The site on this DUF7736 domain-containing protein poses a problem of mixed chemistry: hydrophobic side chains and exposed loop backbone lie beside a helix studded with acidic residues. An antibody Fv must cover the greasy surface without stranding the polar groups around it.

Target: MMDIQRLRNLTTGILHTDIGHVYEDIEAVTGKNGLMTHMIPNMLKAIEPWLKENVTDERYWNKVFDTEHQGEYSLPQPSESERDLMIQRFQAMPDPLLSQFT

Starting Fv: VH: EVQLVESGGGLVQPGGSLRLSCAASGFTFSILSMNWVRQAPGKGLEWVGEIMFLAFNGTTHYAESVKGRFTISRDDSKNSLYLQMNSLKTEDTAVYYCARTEYPDGDPDPDPGLMDPWGQGTTVTVSS VL: DIVMTQTPLSLSVTPGQPASISCKSSQSLQYSNGRTFFNWVLQKPGQSPQRLIYEVSNRASGVPDRFSGSGSGTDFTLKISRVEAEDVGVYYCMQFKSKSTFGQGTKLEIK

Predicted structure:
């Protein structure tokens, strides 16, 4: 069971809870440890397709920026192959290296 | 080199308003959270608030002592952080620093976020 | 809000002797992935604050190896193995798990 506000951190582009939950939850979904802050935007995009397929209650998706909705959502654990696809998608994205933007 | 430069401080009467600016350079501003921290004369450091980086659409959080009176904003195209201070009180007298915050990283290969430098500060005095 | 409590609030040390500063948080700063949202910050006289130790035990660039941090969960310690005159200032612990809060500060002076 995942707190719906934590799930919203991963799906809405709004931080609803502590940023530390974002690290925990992305690492739990992808199975990848050592998530760095600069990786978060691309990781959120990488896991988005899986989240859309596995958060199946339409009531979740029909609400935009509903910060007052409370509850828990039962999210399955991704398979090894699903996690591999997330990582493959992440690796295909442009790396936002700091040296490229200075 | 990484730099943060605060400006906009000054003397203002209670109930007045003031807008502080923080100019950032030497790093990718849009992927980092930014903070305002203040220090009253002879006192310790007090966090004022934060604005999250772009992936979280600039979500803001505030210390209870300033909530409803202060507003943090950022302009990523100008590498700038702002603090709008309204309904100022004498208790708001302080040096105001901007600081960036990186969150902890566990993997030794990626560069950990920098928590340094803090800016040099700008002084706000609220007095009649 | 998470309360950070430092002890002692003032410390007077003979040069070359060790110093130790304790910080206790009102809640665990650790997440289930093992990450801990805790730093030490130093403010030397007349200067802006500067990061000293990040993520409990990692020295920031340019910080001498006589500084070390340790701890977990709610209990954290900063140690200076041999205090030098340049180490004077106010040491703050801080957390950034939920908003950010600072300890009260520990003023280090040379005896």
């Amino acid at each position: 069971m995942m707190d719906i506000q934590r799930l919203r951190n991963l799906t809405t582009g709004i931080l609803h809870t502590d940023i530390g939950h974002v690290y925990e939850d992305i690492e739990a979904v992808t199975g990848k440890n050592g998530l760095m802050t600069h990786m978060i935007p691309n990781m959120l995009k990488a896991i988005e397709p899986w989240l859309k397929e596995n958060v199946t209650d339409e009531r979740y998706w029909n609400k935009v920026f509903d910060t007052e909705h409370q509850g828990e959502y039962s999210l399955p654990q991704p398979s090894e192959s699903e996690r591999d696809l997330m990582i493959q998608r992440f690796q295909a994205m442009p790396d936002p290296l700091l040296s490229q933007f200075t | 080199e990484v730099q943060l430069v605060e400006s906009g401080g000054g003397l203002v009467q209670p109930g007045g308003s003031l807008r502080l600016s923080c100019a950032a350079s030497g790093f990718t501003f849009s992927i980092l959270s930014m903070n305002w921290v203040r220090q009253a004369p002879g006192k310790g450091l007090e966090w004022v608030g934060e604005i999250m980086f772009l992936a979280f659409n600039g979500t803001t959080h505030y210390a209870e002592s300033v909530k409803g009176r202060f507003t943090i904003s950022r302009d990523d195209s100008k590498n700038s952080l702002y603090l709008q201070m309204n309904s100022l009180k004498t208790e708001d007298t302080a040096v105001y620093y901007c600081a960036r915050t990186e969150y902890p990283d566990g993997d030794p290969d990626p560069d950990p976020g920098l928590m340094d430098p803090w800016g040099q500060g700008t002084t706000v005095t609220v007095s009649s | 809000d998470i309360v950070m409590t430092q002890t002692p609030l003032s410390l007077s040390v003979t040069p070359g002797q060790p110093a130790s500063i304790s910080c206790k948080s009102s809640q665990s700063l650790q997440y289930s992935n093992g990450r801990t949202f805790f730093n030490w910050v130093l403010q030397k006289p007349g200067q802006s604050p500067q990061r000293l130790i990040y993520e409990v035990s990692n020295r920031a660039s340019g910080v001498p190896d006589r500084f070390s941090g340790s701890g977990s969960g709610t209990d954290f310690t900063l140690k200076i193995s041999r205090v030098e005159a340049e180490d004077v200032g106010v040491y703050y612990c801080m957390q950034f798990k939920s908003k950010s809060t600072f300890g009260q500060g520990t003023k280090l002076e040379i005896k």

Every structure and outcome here comes from computation, not from measurement. Binder residues carry H: or L: for the heavy or light chain, target residues have no prefix, and numbering is sequential along each chain. Each design is compared with the baseline, the best so far.

H:Y103→H in CDR-H3 likely makes a poorer binder than the starting baseline. The tyrosine lies against I19 and Y23 while its backbone hydrogen-bonds to T37. With histidine, the complex cannot be placed reliably, perhaps because a smaller, more polar ring covers that hydrophobic patch less well.

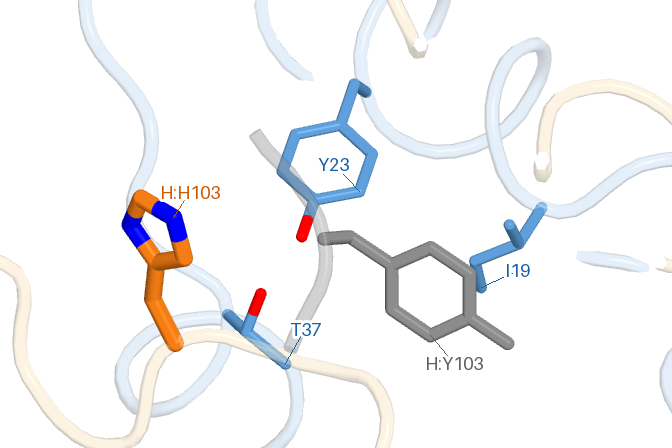
H:Y103→H laid onto the baseline pose near I19, Y23 and T37, with the old side chain gray, the new one orange and target residues blue. Throughout, dashed lines are the polar contacts of just the one model drawn; the text counts only contacts that most of the models share.

L:R35→F in CDR-L1 seems to diminish predicted affinity. Arginine rests on Y23, forms a salt bridge with E27 and hydrogen-bonds to the backbone of target L35. Phenylalanine can supply neither polar interaction, which plausibly explains why no dependable pose emerges.

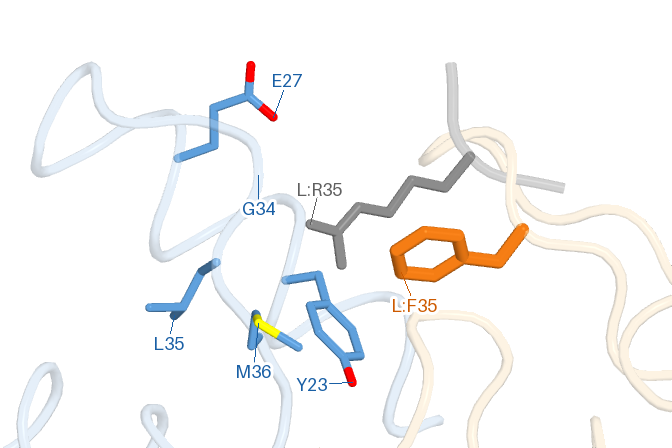
L:R35→F beside target Y23, E27 and L35.

H:T28→D + H:A55→S + H:Y103→F is predicted to make the Fv bind worse. The original residues touch F101, P41 and the I19/Y23 patch, respectively, and the variant's docking is uncertain. Added polarity at hydrophobic contacts could be responsible, as could the missing tyrosine hydroxyl.

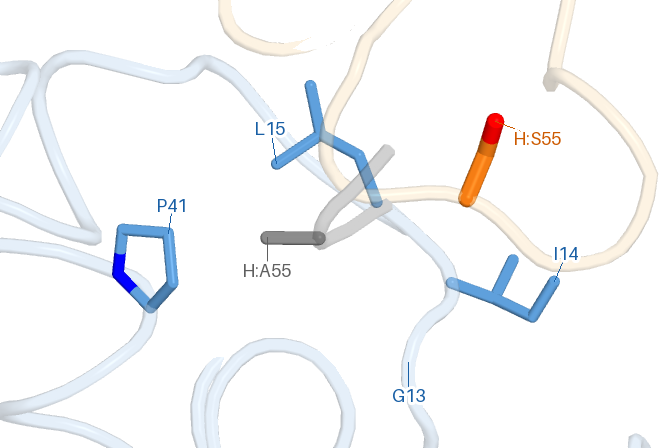
H:A55→S laid onto the baseline pose near target G13, I14, L15 and P41.

For the H:A55→L variant, computed affinity declines. This CDR-H2 alanine sits against the ring of P41, and leucine leaves the binding mode unresolved. Since leucine is also hydrophobic, the likelier trouble is lack of room.

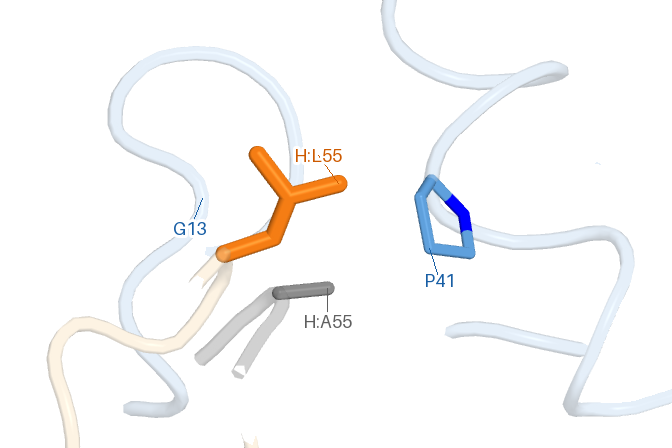
H:A55→L beside G13 and P41.

Predicted affinity following L:Y31→L is about maintained, and the baseline stays. Leucine keeps this CDR-L1 position against G20 and E24 but gives up the H21 contact and the hydrogen bond to D18. Elsewhere, some packing shifts and hydrogen bonds from H:T59 and H:D105 to the target backbone drop out. The tyrosine's own hydrogen bond appears dispensable.

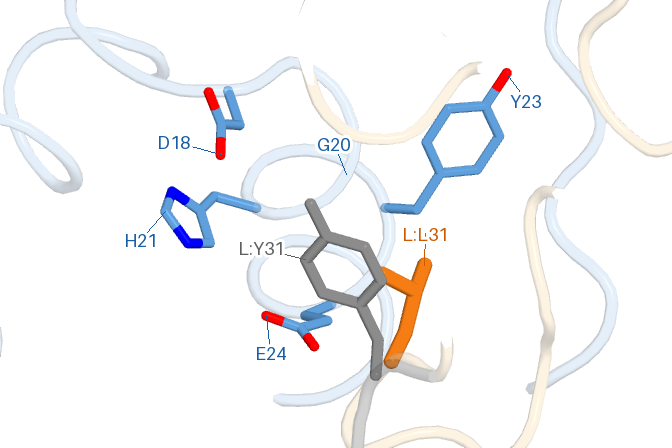
L:Y31→L beside D18, G20, H21 and E24.

H:M115→K is expected to improve binding, and it enters the baseline. Neither side chain makes lasting contact with the target, so the effect is presumably indirect, through the shape of CDR-H3. H:D105 now reaches Y23, and H:G106 forms a backbone-to-backbone hydrogen bond with target L35, while CDR-L1 gives up some contact with Y23, E24 and E27.

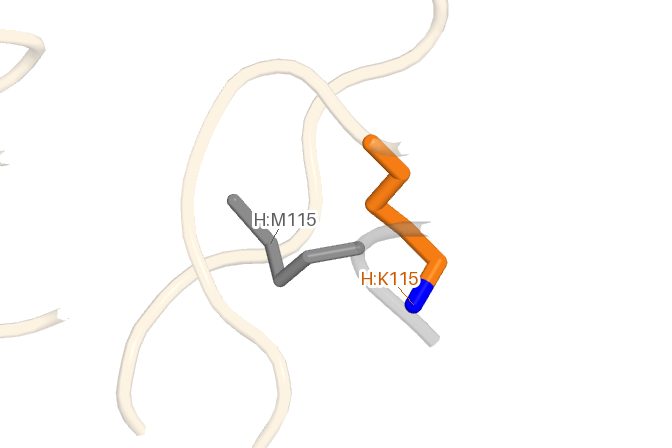
H:M115→K, with no target residue near enough to draw.

H:G26→T + H:T59→I + H:D105→V likely gives a far poorer binder than this new baseline, with no trustworthy pose. Beforehand, H:G26 has no steady partner, H:T59 leans on target L15, and H:D105 touches Y23 and M36 while hydrogen-bonding to T37. All the replacements are β-branched and might crowd or strain their loops, but none can be singled out.

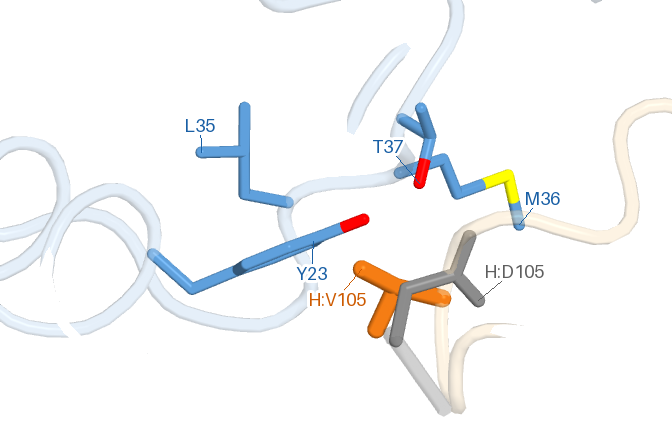
H:D105→V beside Y23, M36 and T37.

H:A55→Q + H:G106→T + L:K97→R seems to diminish modelled affinity sharply. In the baseline, the alanine meets P41, the glycine bonds to the backbone of target L35, and the lysine grazes D18. The new contacts cannot be read with confidence. Crowding at P41 would fit the earlier leucine result, though threonine may also disturb a backbone shape that glycine allows.

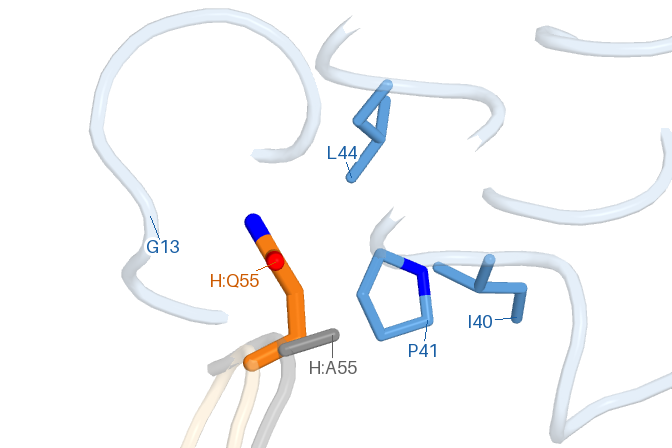
H:A55→Q beside target G13, I40, P41 and L44.

H:G58→D + H:E102→T + H:D105→G is predicted to make the Fv bind better, and all three edits are kept. The first two positions have no stable target contact before or after. Glycine surrenders the aspartate's hydrogen bonds to T37 and only brushes M36. The H:G106 backbone bond and the H:F53 contact with I40 also go, but H:P108 settles onto target H38 and L97, and H:N57 onto I14. CDR-H3 may be trading polar contacts for a better fit, though the credit belongs to the set.

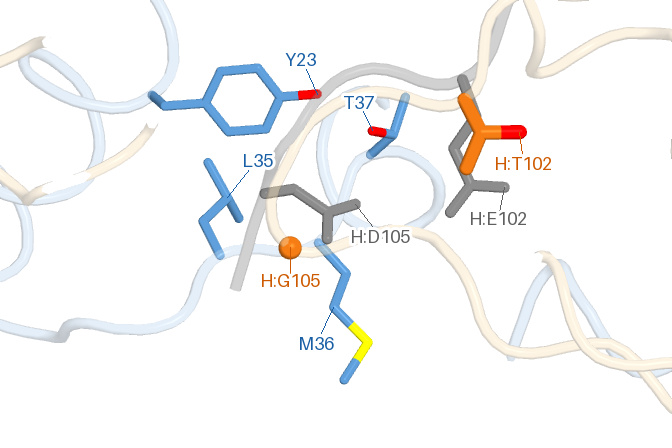
H:D105→G and H:E102→T near Y23, M36 and T37.

For the H:T59→V + H:G105→Y + L:K97→E variant, predicted affinity declines steeply, and no convincing complex forms. Valine lacks the hydroxyl that H:T59 offers the backbone of target L15. Tyrosine adds bulk where glycine skims M36, and glutamate puts a negative charge near D18. Any of these could contribute.

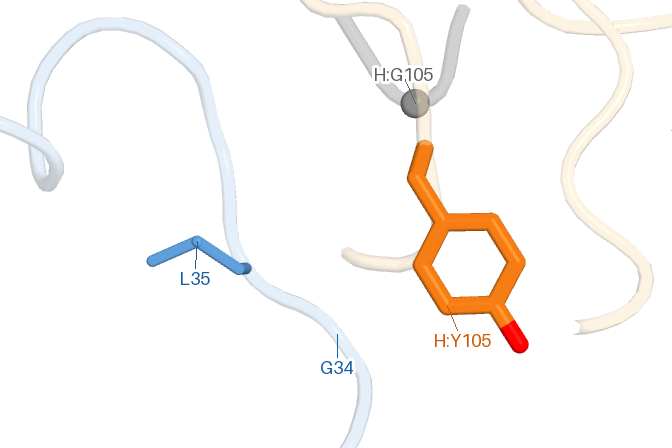
H:G105→Y beside target G34 and L35.

Computed affinity following H:I31→L + H:L32→Y + H:T101→Q increases, making this design the baseline. In CDR-H1, H:I31 touches H38, whereas its replacement lies against target P96 and L97, a suitably hydrophobic pair. The other edited positions still make no persistent contact. In CDR-H2, H:F53 regains I40 and H:F56 takes over I14 from H:N57. Better hydrophobic packing is a reasonable reading, although leucine is never tested alone.

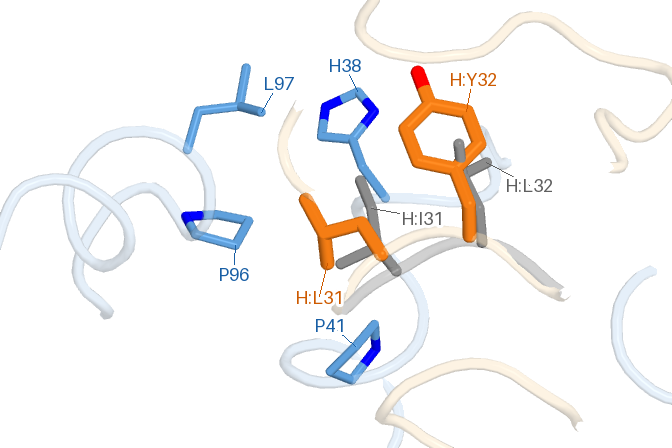
H:I31→L and H:L32→Y near target H38, P41, P96 and L97.

H:P104→D is expected to weaken binding. Proline hardly reaches Y23, while aspartate meets M36 and hydrogen-bonds to T37. Across the interface, however, L:F37 loses I19 and L:S98 loses its hydrogen bond to D18. Proline may hold CDR-H3 in a useful shape, and the new bonds may not repay the cost of stripping water from a carboxylate.

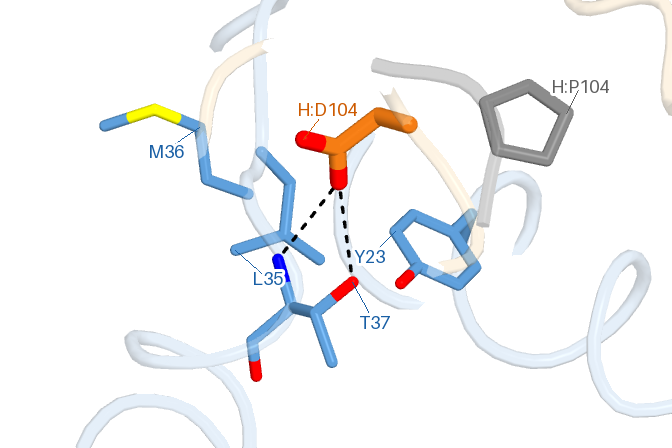
H:P104→D beside Y23, M36 and T37.

H:T28→L + L:Y31→H + L:S98→Y likely yields a much poorer binder than the baseline, and its placement is unreliable. H:T28 originally just skirts target L97 and Q100, L:Y31 covers G20, H21 and E24, and L:S98 hydrogen-bonds to D18. A large ring in place of that small CDR-L3 serine is one suspect, but the edits cannot be separated.

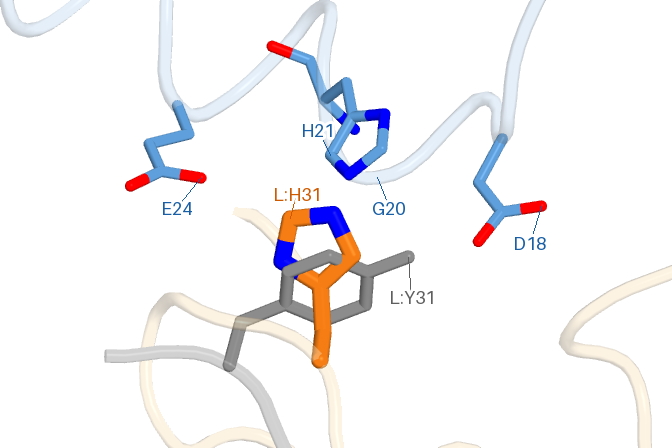
L:Y31→H beside D18, G20, H21 and E24.

H:G105→F seems to leave predicted affinity intact, so the baseline keeps glycine. Faint contact with target L35 and M36 gives way to packing against G34, and H:D107 gains hydrogen bonds to the backbone of T37 and H38. The contacts do not explain why this brings no benefit. A ring evidently fits, which suggests that tyrosine's bulk alone did not sink the earlier triple edit.

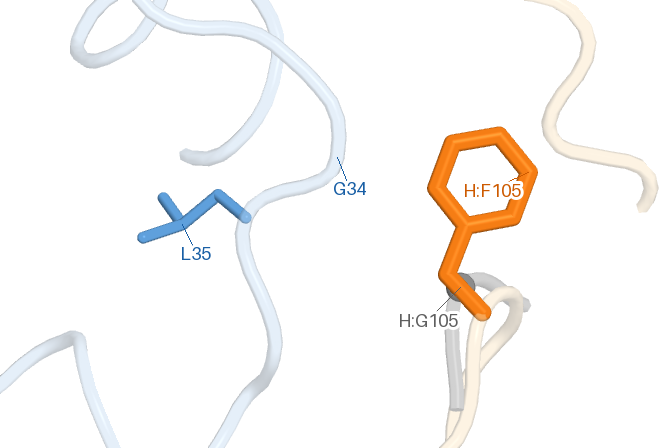
H:G105→F beside target G34 and L35.

The best design overall carries H:I31→L + H:L32→Y + H:G58→D + H:T101→Q + H:E102→T + H:D105→G + H:M115→K, with the light chain unchanged. Its interface is modelled with confidence, and it is predicted to bind far better than the start.

Final Fv: VH: EVQLVESGGGLVQPGGSLRLSCAASGFTFSLYSMNWVRQAPGKGLEWVGEIMFLAFNDTTHYAESVKGRFTISRDDSKNSLYLQMNSLKTEDTAVYYCARQTYPGGDPDPDPGLKDPWGQGTTVTVSS VL: DIVMTQTPLSLSVTPGQPASISCKSSQSLQYSNGRTFFNWVLQKPGQSPQRLIYEVSNRASGVPDRFSGSGSGTDFTLKISRVEAEDVGVYYCMQFKSKSTFGQGTKLEIK

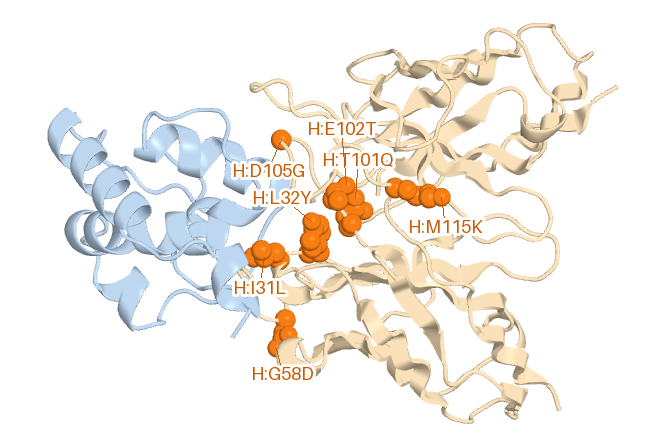
The final complex, with the target pale blue, the binder pale orange and side chains that differ from the start as orange spheres.

For this target, the predictions favor a hydrophobic center: H:M52, H:F53 and H:F56 over the surface around target L15, I19 and I40, tyrosine at H:103 against I19 and Y23, and a small alanine at H:55 against P41. H:L31 and H:P108 extend that cover to target P96, L97 and H38. Around it they favor matched polar partners, with L:R35 at E27, L:S32 at E24, L:S98 at D18, and H:N57 and H:T59 along the target backbone.

Positions outside the interface matter too, as lysine at H:115 shows, while L:31 tolerates leucine and H:105 takes glycine or phenylalanine. The predictions argue against enlarging H:A55, putting histidine at H:103, exchanging L:R35 for a hydrophobic ring, or giving up H:P104 merely to add hydrogen bonds.